# Design review of a minibinder against a putative arsenate reductase

The target was the putative arsenate reductase of *Neisseria gonorrhoeae*.

Target sequence: MSEIKIFHNPRCSKSRAAVSLLEERGIAAEAVKYLDTPPDLSELKDIFNKLGLESARGMMRVKDDLYKELGLDNPDLDNDALLRAIADHPALLERPIVLGKR

Starting binder sequence: GPVEFFAQLGDEDKGRAIYAVTFKDGALLTFYFKNGVVEFLRAANVKDEELANRFKDFLKKKLKNESDPVEAMVDLLEIVDEFDAQQ

Structure prediction before any mutation:
């Protein structure tokens, strides 16, 4: 049986839709409200690796004002710097994210 | 079953889902699901080509014509669970 976790923002319609659909399908999942209980850098690195991303920007809300205000479009920033920015500012995290361990 | 872990990310800006499956042998398969189709599948550390090909074929066989990325994300969870249980 899979242990399923969903990183979720209840103010986001797509995030709410994902949670509702999991419930409708009878799929048990731990819902993590990541703005209330933010993932630390270690957890973010784990997510980054499990998604197979080349850039941490793939798990960031790059169109948000916060991303622009923090200057995160700077091409000299590496993935560690970007992941640390998400740890410091959890609102940067793209959602929903679903992780399943077998 | 041979699956160790899976991960999904909805990408609302591009209207797609990013999906990754990690097998117990260390292989990683990544694909994009958009407009009811698999657009790209990246493979890393594949040691068992037959297993990887069975998963790809199973995914293509089980995909439904679904344009909603949220529906597709949940459908993909069920597909992975089914694949793993059948191996």
């Amino acid at each position: 049986m899979s242990e399923i976790k969903i990183f979720h923002n209840p103010r986001c319609s797509k995030s709410r839709a994902a949670v509702s659909l999991l419930e409708e399908r009878g799929i048990a999942a731990e819902a993590v409200k990541y703005l209330d209980t933010p993932p630390d850098l270690s957890e973010l690195k784990d997510i980054f690796n499990k998604l197979g991303l080349e850039s941490a920007r793939g798990m960031m809300r790059v169109k948000d004002d916060l991303y622009k205000e923090l200057g995160l479009d700077n091409p000299d920033l590496d993935n560690d710097a970007l992941l640390r920015a998400i740890a410091d500012h959890p609102a940067l995290l793209e959602r929903p994210i679903v992780l399943g361990k077998r | 079953g041979p699956v160790e872990f899976f991960a999904q990310l909805g990408d609302e800006d591009k209207g797609r889902a990013i999906y990754a499956v990690t097998f117990k042998d260390g292989a990683l398969l990544t694909f994009y699901f958009k407009n009811g189709v698999v657009e790209f599948l990246r493979a890393a550390n594949v040691k068992d080509e037959e297993l990887a090909n069975r998963f790809k074929d199973f995914l293509k066989k089980k995909l439904k014509n679904e344009s909603d990325p949220v529906e597709a994300m949940v459908d993909l969870l069920e597909i992975v669970d089914e694949f793993d249980a059948q191996q």

All structures and changes in binding described here were computed, not measured.

## The first strand and the second helix

Trial 1 made F5V and F6Y in the binder's first strand. In the modelled complex, this variant bound less favorably than the template, meaning the best design so far, here the starting sequence. The backbone hydrogen bond to target G100 moved from binder position 6 to 5, while Y6 took over the contacts of F5 with target K50 and L99. Neighboring bonds shifted too, suggesting a costly slip of the strand by one residue. Neither replacement was kept.

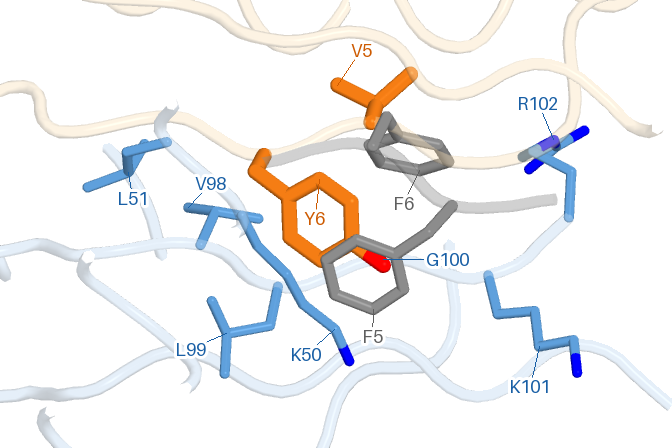
F5V and F6Y near target K50, L99 and G100, with old side chains gray, new ones orange and target residues blue. In every panel, a dashed line is a polar contact in that particular model; the discussion ignores those that don't recur across predictions.

Trial 2 combined L41Q in the fourth strand with L77I in the second helix. The variant showed far better predicted binding and became the template. Binder L77 had rested against target V98, whereas I77 also reached I4 and I27. Position 41 had no lasting target contact before or after. A better fit of isoleucine in this hydrophobic patch is the likelier explanation, although the replacements were not tested separately.

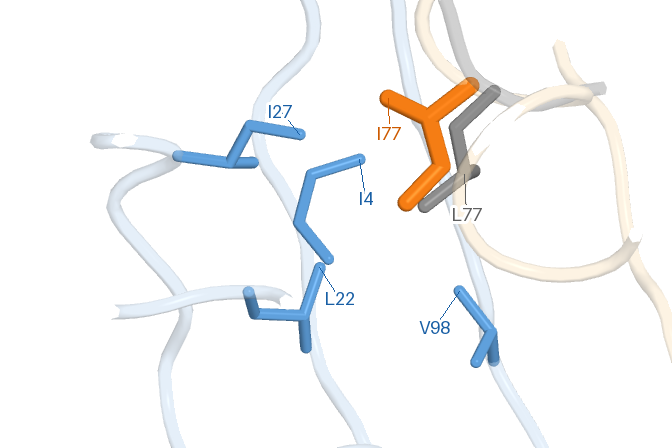
L77I beside target I4, L22, I27 and V98.

Trial 3 introduced F5D and G10Y in the first strand and T30S in the third. Predicted affinity rose slightly, and all three were carried forward. Binder Y10 preserved the backbone hydrogen bond to target P96 and added contacts with K14 and P96, plausibly covering surface that glycine had left open. Binder D5 stayed against target K50 but lacked the phenylalanine's contact with K101, and binder S30 only grazed the target. The small gain could not be assigned to any one replacement.

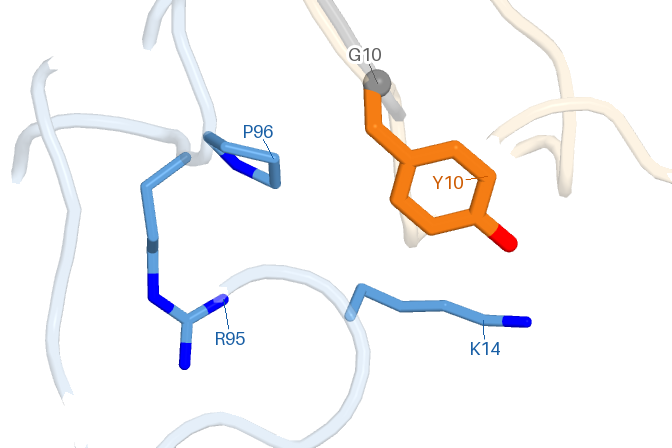
G10Y beside target K14, R95 and P96.

## Around target L51 and R25

Trial 4 paired L9M in the first strand with E78Y in the second helix. In the computed complex, the variant bound about as favorably as the template, which was retained. Binder M9 met the same target residues as leucine: L51, M59, E94 and I97. Binder Y78 gave up the salt bridge to target R25 but hydrogen-bonded to its backbone, stayed against I27 and reached M1. These contacts may have offset the lost charge pairing.

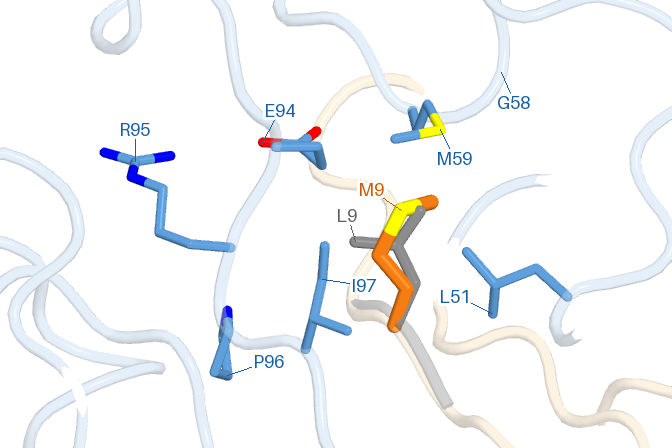
L9M among target L51, M59, E94 and I97.

Trial 5 made A20Y in the second strand and E71I in the second helix. The variant showed far poorer predicted binding and was set aside. Binder Y20, like alanine, touched target L51, so its bulk found no new partner. Binder I71 remained against target L21 but lost the salt bridge to R25. Crowding at position 20, consistent with rearranged contacts along the first strand, could explain the drop, though the lost bridge may have contributed.

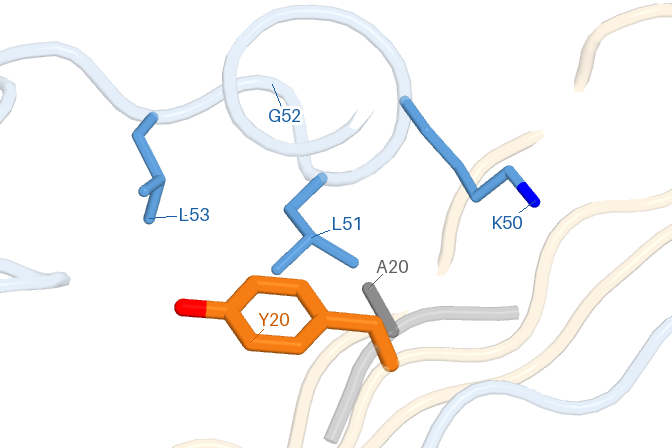
A20Y beside target K50, L51, G52 and L53.

Trial 6 brought E78D and V80I into the second helix. Relative to the template, predicted affinity was lowered, and both were dropped. Binder E78 had paired with target R25 and touched I27, but D78 made no sustained target contact. Binder I80 merely brushed target R102, where valine had made no steady contact. Aspartate keeps the charge of glutamate on a shorter side chain, so insufficient reach was the probable cause.

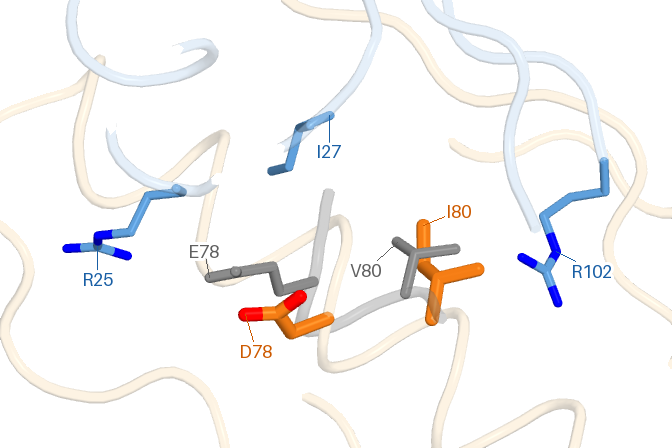
E78D and V80I with target R25, I27 and R102.

## The strand pairing and its flanking contacts

Trial 7 combined D5V and Y10P in the first strand with D84L in the second helix. In the modelled complex, the variant bound far less favorably than the template and was not kept. Proline has no amide hydrogen to donate, and binder P10 lost the backbone bond to target P96, contacting K14 and E94 instead. The bond to target G100 again moved to binder V5, while binder L84 lost the aspartate's salt bridge to target R102. The whole binder shifted, and any of these disruptions could have been responsible.

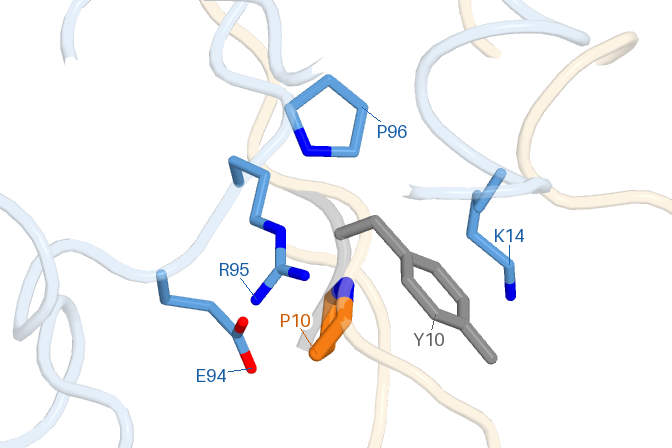
Y10P beside target K14, E94 and P96.

Trial 8 made L9V in the first strand and D81T in the second helix. The variant showed essentially unchanged predicted binding, so the template stood. The smaller binder V9 no longer reached target M59 but still met L51, E94 and I97. Binder T81 kept the hydrogen bond to target S2 and lay against R102 without the former salt bridge. Both losses appeared tolerable, perhaps helped by new hydrogen bonds from binder D13 to target V62 and K63.

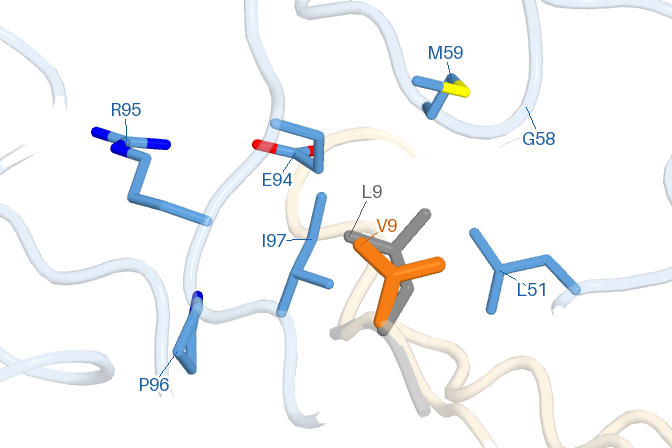
L9V among target L51, M59, E94 and I97.

Trial 9 introduced D5F and F6Y in the first strand and D57E in the first helix. Predicted affinity was neither appreciably raised nor lowered, and none was adopted. Binder F5 touched target K50 as aspartate had, and position 57 stayed out of contact. Binder Y6 retained the backbone bond to target G100 and added a hydrogen bond to S2. Tyrosine could therefore sit here without displacing the strand, which points toward V5 as the source of the slip in trial 1.

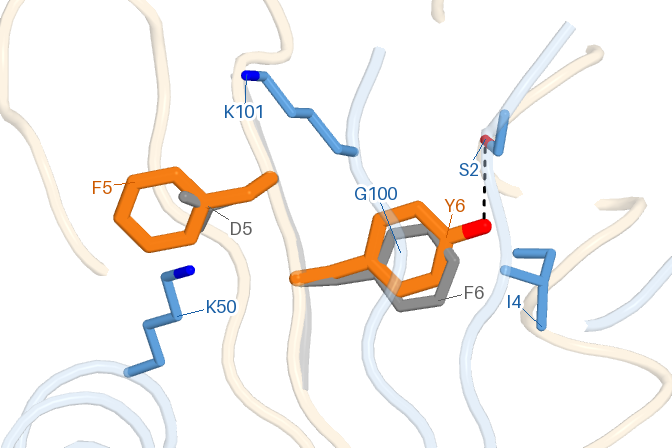
D5F and F6Y with target S2, I4, K50 and G100.

Trial 10 paired Y10E in the first strand with V74Y in the second helix. In the computed complex, this variant bound less favorably than the template and was discarded. Binder E10 formed a salt bridge with target K14 but lost the backbone bond to P96. Binder Y74 kept target L21 and L22 and exchanged R25 for A18, while binder V70 lost contact with target A17 and A18. Weaker strand pairing, a bulky ring displacing the helix, or both may account for the result.

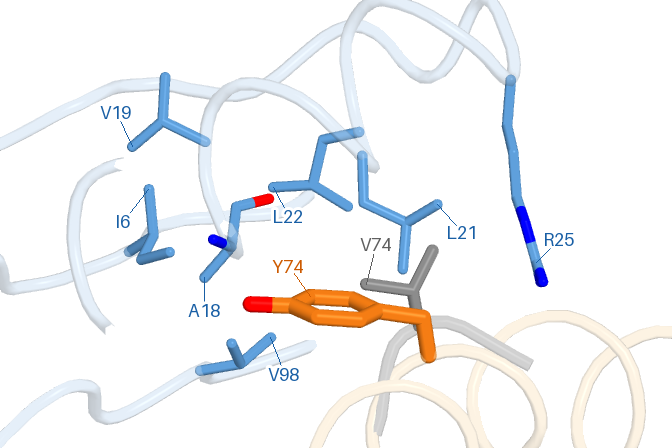
V74Y against target A18, L21, L22 and R25.

Trial 11 made the adjacent first-strand replacements Q8A and L9N. The variant showed slightly better predicted binding and became the template. Binder A8 no longer leaned on target V98 but kept its backbone bond to it. Binder N9 gave up target M59, remained against L51, E94 and I97, and added hydrogen bonds to the backbone of E94 and P96. Its amide may suit a site lined with backbone polar groups, though its effect was not separated from that of Q8A.

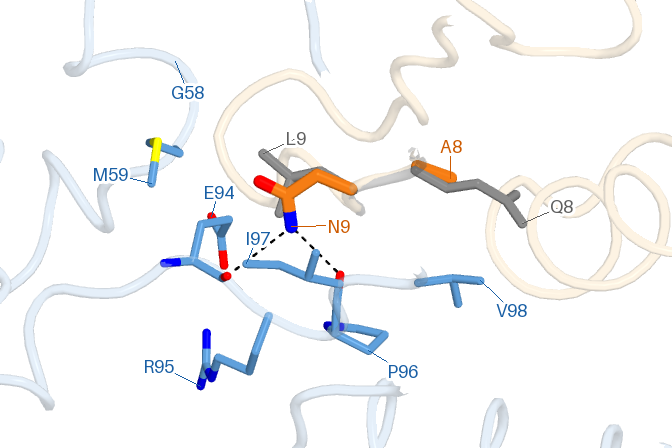
Q8A and L9N beside target E94, P96, I97 and V98.

## The charged rim

Trial 12 introduced D11E in the first strand and E71K in the second helix. Predicted affinity stayed about level, and the template was retained. Binder D11 had sat near the like-charged target E94, whereas E11 only skimmed R57, G58 and E94. Binder K71 kept contact with target L21 but brought a positive charge near R25, so one repulsion may have replaced another. Binder E71 had no salt bridge to lose in this template, which limits comparison with trial 5.

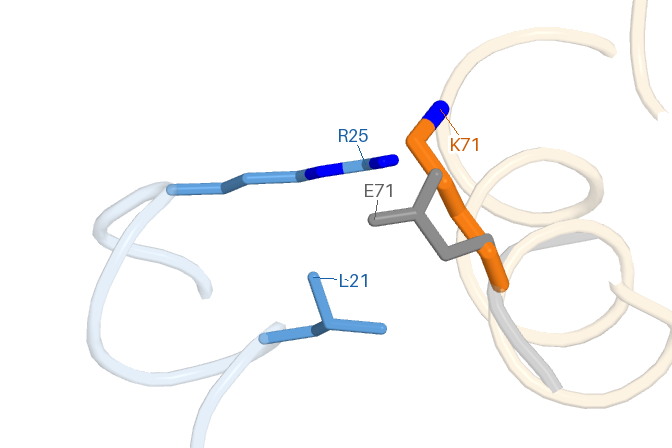
E71K beside target L21 and R25.

Trial 13 combined D13S, in the loop after the first strand, with V80I in the second helix. In the modelled complex, the variant bound about as favorably as the template and was not carried forward. Binder S13 still touched target K63 without the salt bridge, while a bridge appeared between binder D5 and target K50. Binder I80 engaged target R102 more faintly than valine had. This apparent tolerance of V80I supported E78D as the main liability in trial 6.

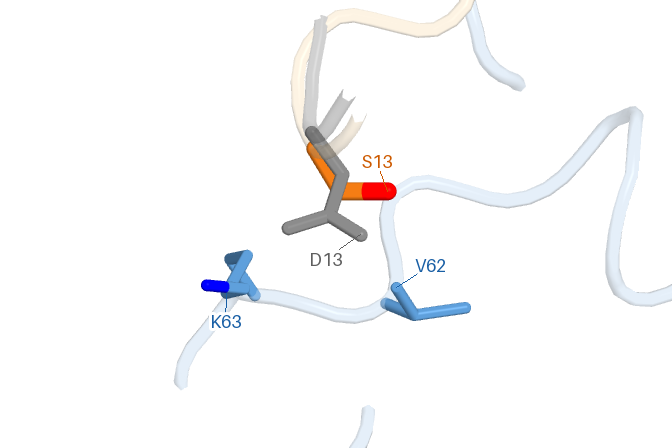
D13S beside target V62 and K63.

Trial 14 paired D13S with R42K in the fourth strand. The variant showed much the same predicted binding, leaving the template in place. Binder S13 again lacked the salt bridge to target K63. Binder K42 preserved the arginine's hydrogen bond to the backbone of target G52 and added a salt bridge to E54. The bridges may have cancelled, or each may have mattered little, as is common for charge pairs exposed to water.

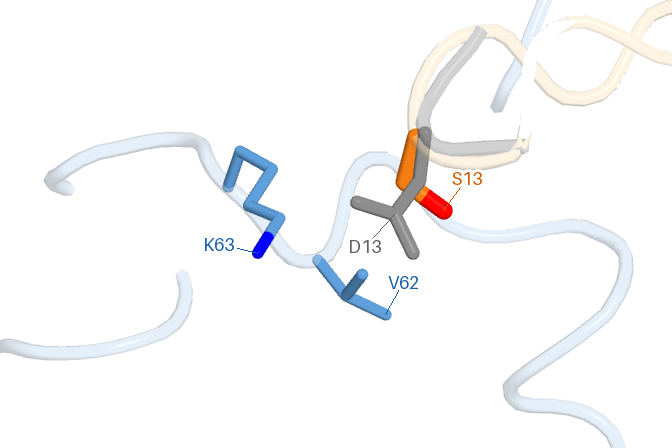
D13S with target V62 and K63.

## The interface as a whole

The best design came from trial 11 and was predicted to bind far better than the start, with a confidently modelled interface. It carried F5D, Q8A, L9N, G10Y, T30S, L41Q and L77I.

Final binder sequence: GPVEDFAANYDEDKGRAIYAVTFKDGALLSFYFKNGVVEFQRAANVKDEELANRFKDFLKKKLKNESDPVEAMVDLIEIVDEFDAQQ

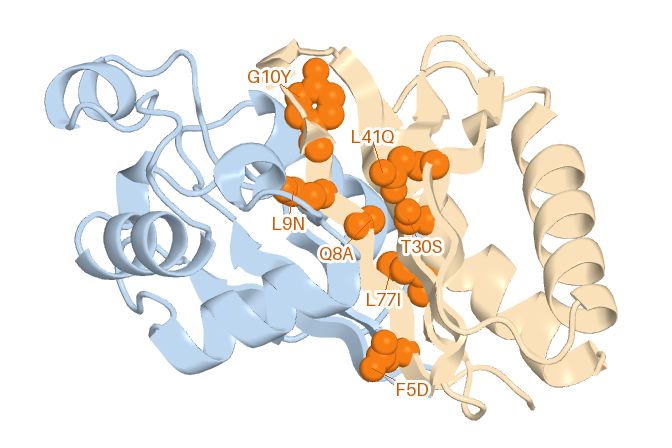
The final complex, with the target pale blue, the binder pale orange and side chains that differ from the start as orange spheres.

The predictions favored a first strand held in register, with binder positions 4, 6, 8 and 10 bonded through the backbone to target R102, G100, V98 and P96. The preferred strand had an aromatic residue at 6, alanine at 8, asparagine at 9 and tyrosine at 10. Aliphatic residues served nearly as well at 9, and position 5 accepted aspartate or phenylalanine.

On the second helix, they favored compact hydrophobic side chains: isoleucine at 77 against target I4, I27 and V98, and valine at 74 against target L21 and L22. Binder position 78 appeared to need enough length to reach target R25. Acidic binder residues at 75, 81 and 84 complemented target R25 and R102, although salt bridges from positions 13, 78 and 81 could be traded for other contacts.

The predictions argued against valine at binder position 5, proline or glutamate at 10, tyrosine at 20 or 74, aspartate at 78, and hydrophobic replacements at 71 or 84. Each was tested alongside other replacements, so these cautions remain inferences. The most consistent warning was to avoid disturbing the backbone pairing of the first strand.